The target is a DUF2059 domain-containing protein from an unclassified Sneathiella, and the sequence used may be just one domain of it.

Target sequence: MAYFKHALLGVGLIFFVGSGAVHGAESTAKIEAIDELLRVTRLADNLKTVTSDSVRFYLDKSFSSKPNIPEEVKEKSYGIVMETFNENLPGLTVPIVELYEQTFTLEEIQELTTFYKSPLGQKLVRETPVIVQKSMMIGNQWGQKIAAIAMERIRKELASKGYDI

The site was helical and drew on two stretches of the chain. One, from G20 to K48, mixed hydrophobic residues such as I31, L38 and L43 with the charged E32, D35 and R39. The other, from L89 to E98, was mostly hydrophobic and included P90, T93 and V94. The binder was a nanobody of 123 residues, numbered sequentially along its chain.

Starting sequence: QVQLQESGGGLVQAGSSLRLACAATGSTINIYIMGWYRQAPGKQRGMVAIILITGKAEYADSVKGRFTISRDNAKNTVYLQMNSLKPEDTATYYCHALKLQWLEPNPGDSHYWGQGTQVTVSS

Predicted starting complex, target first:
């Protein structure tokens, strides 16, 4: 379950990668263009939203089996995780900029920025955190069903070999 | 917001070396494009060297091979090593920081300048 959920956390970060893109030299103009693209897509806010929903889900699940934990301690625990995330988010700056620099040309970054400034682009920016959240919920429900099917098949296989499960 | 303070300027003879330092306070420089610009009397401020957040450097043609920009994130400081100085290098040297805005979706000031340090190269 944790492995499956971690695989879904990346859905909202990258929308596509151009195949066979020409790698250009780094420049101030390209870095500024990447920064503008990251800003208009609201990547930082979207990461915070996806993380907030994931942290709430995991903590609620962890606390559900421990009825003696006060509500204020649960909320403080959520606050600590989110504060730690926010304080460390700048550490992603270099690797994210390198990823975009290696993936796109300056012209492609400018085209993406033009798209994301459009009404359709802005709709995508607003809806992406919700789509990611609902996709994670759909994937979790599907994964629980598949895990139950798999566990029954494992139980039958082990029983046929003389193991009691 | 970042504040920049230059040091290391002075009067030197042609062929000498100087090392400028730009100490930053108020913010960490690891999310800024850092640079050195210079302005001689009666001229426009021009780029000398830039160091990208990835560590890659760019130089004006007039200083390539003679000047080296470097960054020490632990000391929150940017350096300009200036070798083989020429009289035409005489200028006020300014530290510059360009703030990346992707962590702040609302626009704000992105360019920050130091007060400048004088470099004078006598023939």
């Amino acid at each position: 379950m944790a492995y499956f959920k971690h695989a879904l956390l990346g859905v909202g970060l990258i929308f596509f990668v151009g195949s066979g893109a020409v790698h250009g030299a780094e420049s101030t103009a390209k870095i500024e263009a990447i920064d503008e693209l990251l800003r208009v897509t609201r990547l930082a806010d979207n990461l915070k939203t996806v993380t907030s929903d994931s942290v709430r889900f995991y903590l609620d699940k962890s606390f559900s089996s421990k009825p003696n934990i006060p509500e204020e301690v649960k909320e403080k625990s959520y606050g600590i995780v989110m504060e730690t995330f926010n304080e460390n988010l700048p550490g992603l700056t270099v690797p994210i900029v390198e990823l975009y620099e290696q993936t796109f040309t300056l012209e492609e970054i400018q085209e993406l920025t033009t798209f994301y400034k459009s009404p359709l682009g802005q709709k995508l920016v607003r809806e992406t955190p919700v789509i990611v959240q609902k996709s994670m919920m759909i994937g979790n429900q599907w994964g629980q069903k598949i895990a139950a099917i798999a566990m029954e098949r494992i139980r039958k296989e082990l029983a046929s070999k003389g193991y009691d499960i | 917001q970042v504040q920049l303070q230059e040091s290391g300027g002075g009067l030197v003879q042609a062929g000498s070396s100087l090392r400028l330092a730009c100490a930053a306070t108020g913010s960490t420089i690891n999310i800024y494009i850092m640079g050195w610009y210079r302005q001689a009397p009666g001229k426009q401020r021009g780029m000398v060297a830039i160091i990208l957040i990835t560590g890659k450097a760019e130089y004006a043609d007039s200083v390539k091979g003679r000047f080296t920009i470097s960054r020490d994130n632990a000391k929150n400081t940017v350096y300009l090593q200036m070798n083989s100085l020429k009289p035409e290098d005489t200028a006020t040297y300014y530290c510059h920081a360009l703030k990346l805005q992707w962590l702040e979706p609302n626009p704000g000031d992105s360019h920050y300048w130091g007060q400048g340090t004088q470099v004078t190269v006598s023939s």

All structures and all differences in binding described here came from computation, and none was measured. At the start, the binder's CDR3 lay across both stretches, while I33 in CDR1 and L52 in CDR2 met the target's I31.

The first candidate changed H to F at position 111 in CDR3 and was predicted to bind much worse. The histidine had only grazed the target's E32, yet with phenylalanine the binder could not be placed reliably. A nonpolar ring may be a poor neighbour for a carboxylate, though so faint a contact hardly explains the size of the loss.

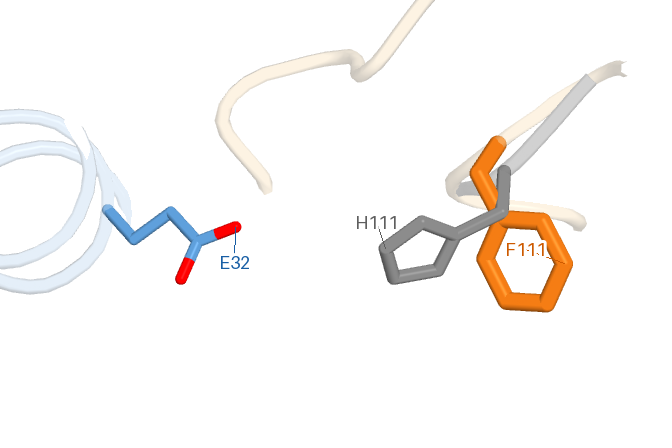
H to F at position 111 beside the target's E32, with the variant laid onto the earlier pose, the old side chain gray, the new one orange and target residues blue. These views use one predicted model apiece and draw its polar contacts as dashes; the discussion ignores those that don't recur across predictions.

The next candidate combined A to P at position 57 in CDR2 with P to T at position 105 in CDR3. It was predicted to bind better and became the running best. Position 57 made no lasting contact with either residue, while the new T105 just brushed the target's R39. Moving prolines can alter loop shape, but the contacts offer little explanation, and neither change can be credited separately.

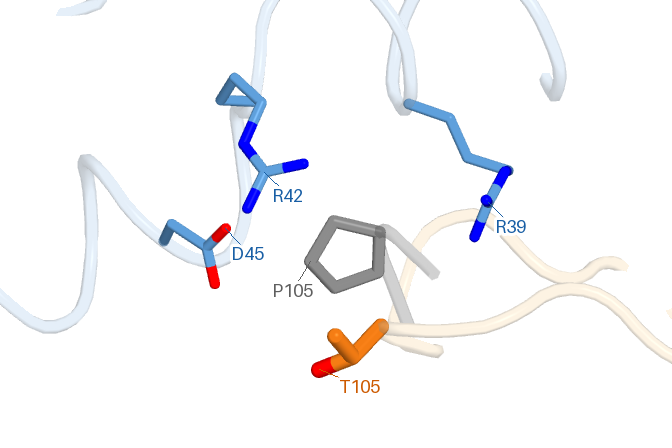
P to T at position 105, with the target's R39, R42 and D45.

Changing Q to N at position 101 together with W to F at position 102, both in CDR3, gave a candidate predicted to bind far worse. In the running best, Q101 had made backbone hydrogen bonds with the target's D35 and R39. W102 had a backbone hydrogen bond with D35, hydrogen-bonded to T93, and nestled among L38, L43, A44, L47, L92 and I96. The variant had no dependable pose, and the pairing left the responsible change unclear.

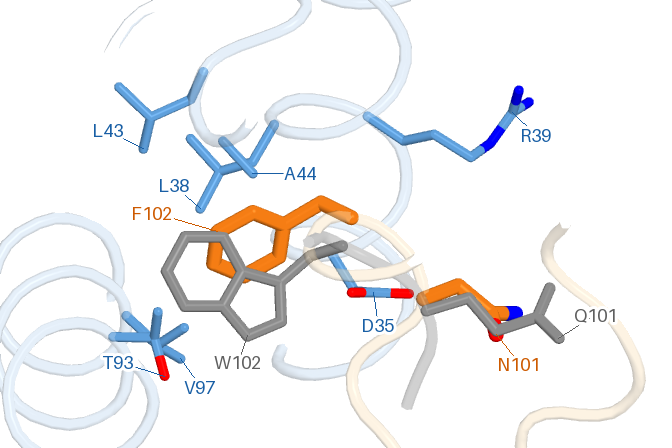
W to F at position 102 and Q to N at position 101, with target residues including D35, R39 and T93.

H to F at position 111 was then tried on the running best, and predicted binding fell sharply. As before, the histidine had only skimmed the target's E32, and no trustworthy complex emerged without it.

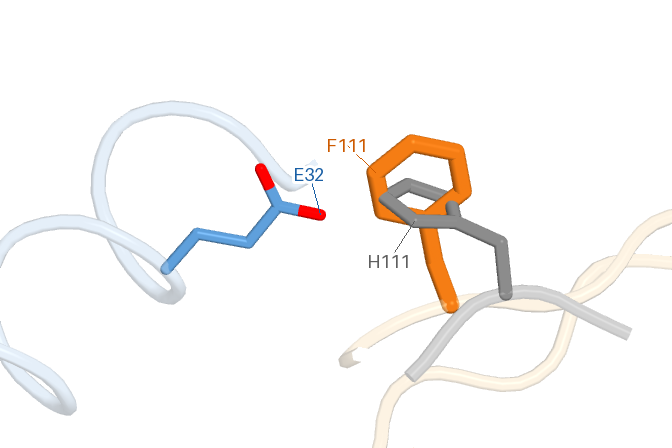
H to F at position 111, next to the target's E32.

A candidate carrying only W to F at position 102 was predicted to bind much worse. Its placement was uncertain, so this change was enough to undo the modelled interface. Phenylalanine is smaller than tryptophan and lacks the indole NH. It presumably could neither fill the hydrophobic pocket between the two stretches nor keep the hydrogen bond to the target's T93.

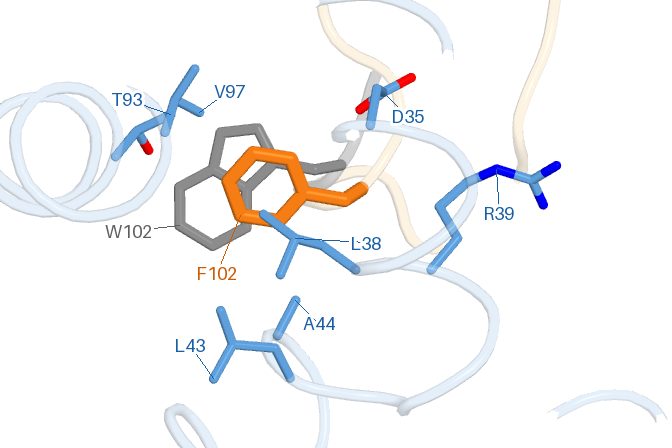
W to F at position 102, among target residues including L38, L43, A44 and T93.

With Q to E at position 101, the binder was predicted to bind far worse. The glutamine's hydrogen bonds with the target's D35 and R39 had involved backbone, and the glutamate variant found no convincing pose. The two side chains are nearly the same shape, so a likely cause was the negative charge brought close to D35.

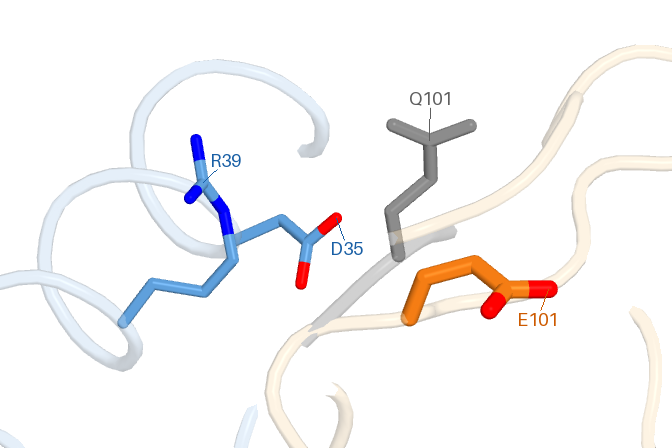
Q to E at position 101, with the target's D35 and R39.

The following candidate changed I to F at position 29 in CDR1. It was predicted to bind much better and took over as the running best. The isoleucine had made no persistent contact, whereas the phenylalanine rested against the target's P90, and the whole binder shifted. Its N30 now met the target's T93, and its Y32 lay against I31 and V94. In exchange, CDR2 gave up the contacts of I53 with the target's V97 and of T54 with E98. Aromatic rings sit well on proline, but the gain may have owed more to the wider engagement of CDR1.

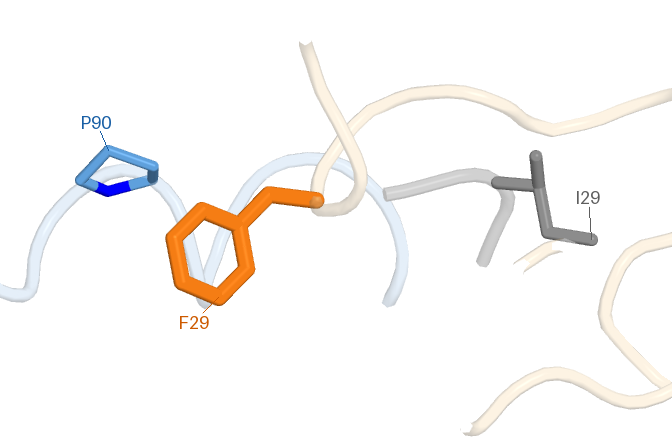
I to F at position 29 near the target's P90, with the old binder laid onto the new pose.

L to Y at position 100 and Q to N at position 101 came next, and together they were predicted to bind far worse. The binder's L100 had fitted against the target's D35, T93, V94 and V97, and Q101 had kept its backbone hydrogen bond with D35. No reliable pose remained. Tyrosine may have been too bulky, or the shorter asparagine may have disturbed the loop, but neither was tested alone.

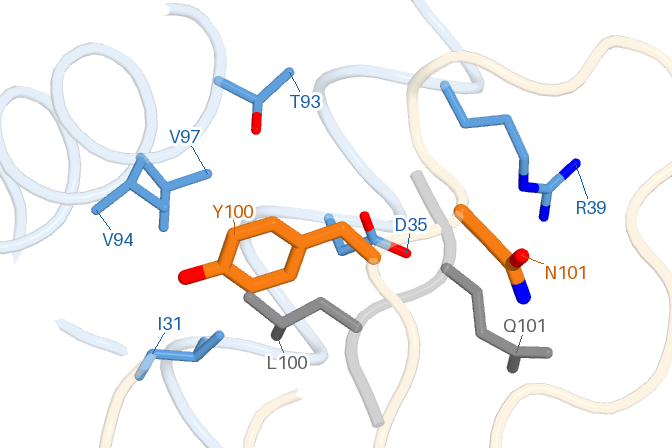
L to Y at position 100 and Q to N at position 101, with target residues including I31, D35, T93 and V94.

H to F at position 111, made in this new setting, was also predicted to bind much worse. By now the histidine both leaned on the target's E32 and hydrogen-bonded to it, which phenylalanine cannot do, and the variant could not be positioned with confidence. That lost bond cannot be the whole explanation, since the change had been just as damaging when the contact was faint.

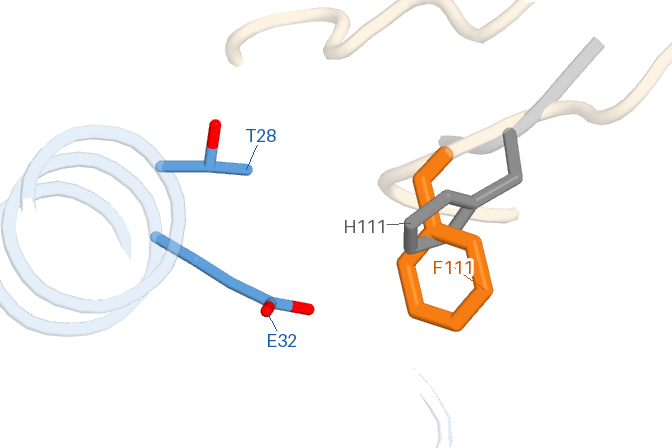
H to F at position 111, with the target's T28 and E32.

Changing F to S at position 29 gave a candidate predicted to bind better, and it became the running best. The serine only grazed the target's P90, so the ring's contact had evidently been dispensable. The contacts do not explain the gain. One reading that fits all three residues is that the beta-branched isoleucine had held CDR1 in a less favourable shape, which both replacements relieved.

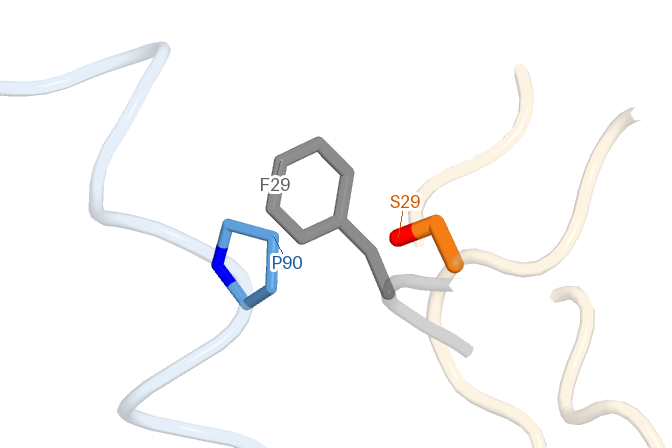
F to S at position 29 near the target's P90, with the old binder laid onto the new pose.

A candidate with P to A at position 57 and T to K at position 105 was predicted to bind about the same. Neither position held a regular contact with the target before or after, which suggests some freedom at both. The running best kept P57 and T105.

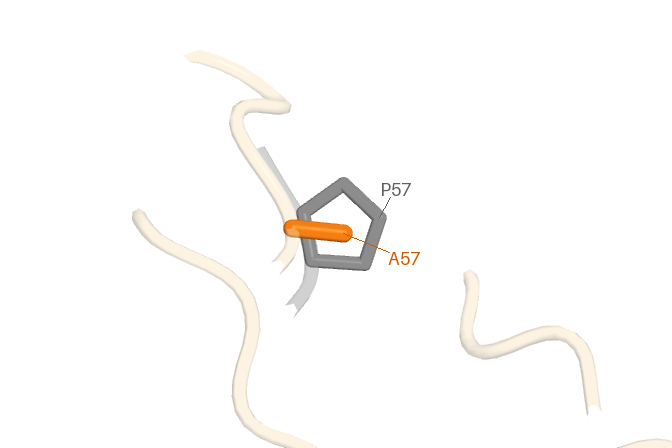
P to A at position 57, with no target residue close enough to be drawn.

S to I at position 29, paired with L to K at position 52 in CDR2, was predicted to bind far worse. I29 lost the light touch on the target's P90, and K52 formed a salt bridge with the target's E101 in place of the leucine's contact with I31. The pose moved, and the binder's I53, L98 and W102 picked up V94, T28 and R39, respectively. However, N30 came away from the target's T93, and Y32 from I31. The salt bridge apparently did not make up for those losses, although either change could have driven the shift.

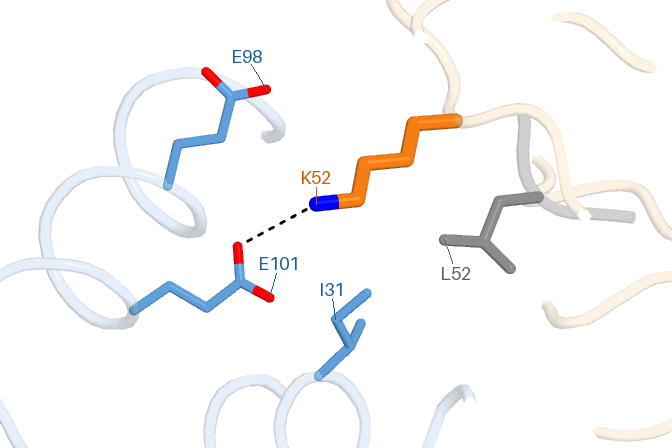
L to K at position 52, with the target's I31, E98 and E101.

The candidate with I to R at position 33 in CDR1 was predicted to bind worse. The isoleucine had sat against the target's T28 and I31. Arginine hydrogen-bonded to T28 instead, and the binder's Y32 gained a hydrogen bond to the target's E26. Meanwhile N30 lost its hold on T93, and L52 left I31. A long, charged side chain probably suited this hydrophobic patch less well than a compact, nonpolar one.

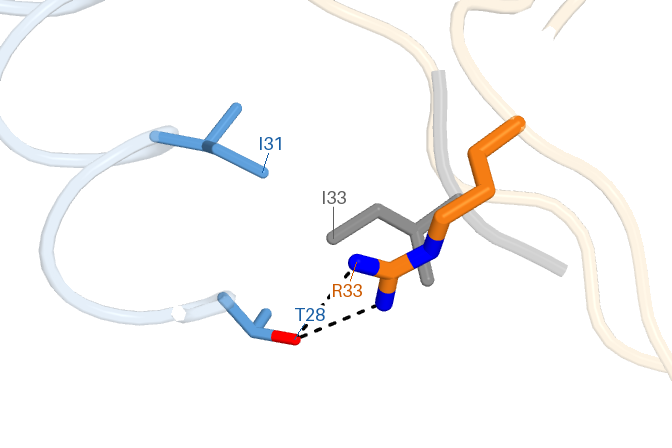
I to R at position 33, with the target's T28 and I31.

I to T at position 33 with W to Y at position 102 was predicted to bind much worse. T33 kept only a faint contact with the target's T28. Y102 retained the backbone hydrogen bond with D35 and lay against D35, L38, R39 and T93, but it lost the hydrogen bond to T93 and no longer reached L43, A44, L47, L92 or I96. The binder's I53, E58 and L103 made new contacts, while Y32 parted from the target's T93, and L52 and L100 from I31. Both hydrophobic regions thus seemed less well covered, though the loss cannot be divided between the changes.

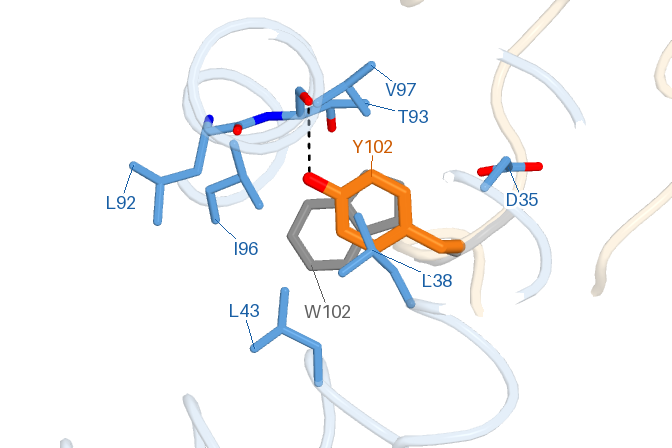
W to Y at position 102, with target residues including D35, L38, L43, T93 and I96.

Combining S to F at position 29 with W to F at position 102 gave a candidate predicted to bind far worse. The serine had been skimming the target's P90 and the tryptophan filling its pocket, and the variant had no credible pose. F29 had earlier supported a well-defined complex, whereas F102 alone had abolished one, so position 102 was the likelier cause.

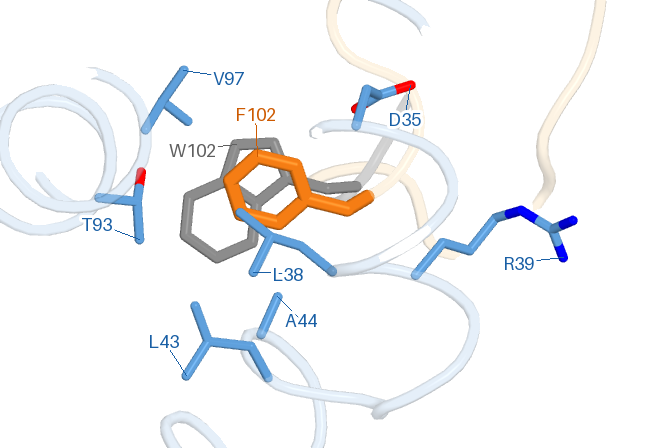
W to F at position 102, with target residues including D35, L38, L43 and T93.

The best design overall was therefore the candidate that introduced S29. It differed from the start by I to S at position 29, A to P at position 57 and P to T at position 105. It was predicted to bind far better than the starting nanobody, with a confidently modelled interface.

Final sequence: QVQLQESGGGLVQAGSSLRLACAATGSTSNIYIMGWYRQAPGKQRGMVAIILITGKPEYADSVKGRFTISRDNAKNTVYLQMNSLKPEDTATYYCHALKLQWLETNPGDSHYWGQGTQVTVSS

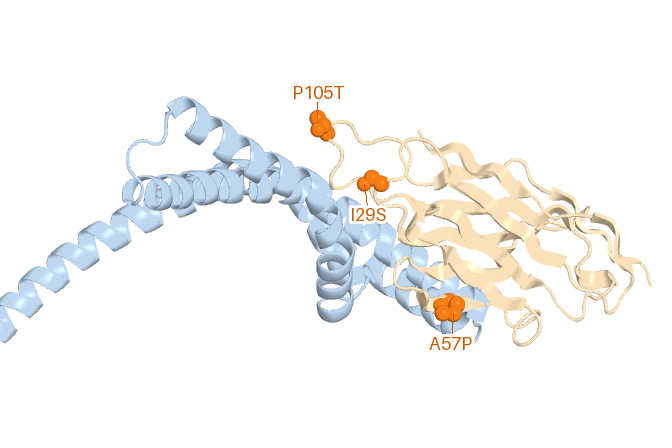
The final complex, with the target pale blue, the binder pale orange and the side chains that differ from the start as orange spheres.

For this target, the predictions favor a tryptophan at binder position 102, filling the pocket around the target's L38, L43, L47 and I96 and hydrogen-bonding to T93. Beside it they favor the neutral Q101, with its backbone hydrogen bond to D35, and at position 111 a histidine able to hydrogen-bond to E32. The target's I31 was best covered by hydrophobic side chains, supplied by the binder's Y32, I33, L52, L98 and L100. Serine did best at position 29, in a pose that brought the binder's N30 and Y32 onto the target's T93 and V94, while positions 57 and 105 appeared more tolerant. The predictions argue against smaller aromatics at 102, a negative charge at 101, phenylalanine at 111, isoleucine at 29, and trading hydrophobic cover of the target's I31 for a hydrogen bond or salt bridge.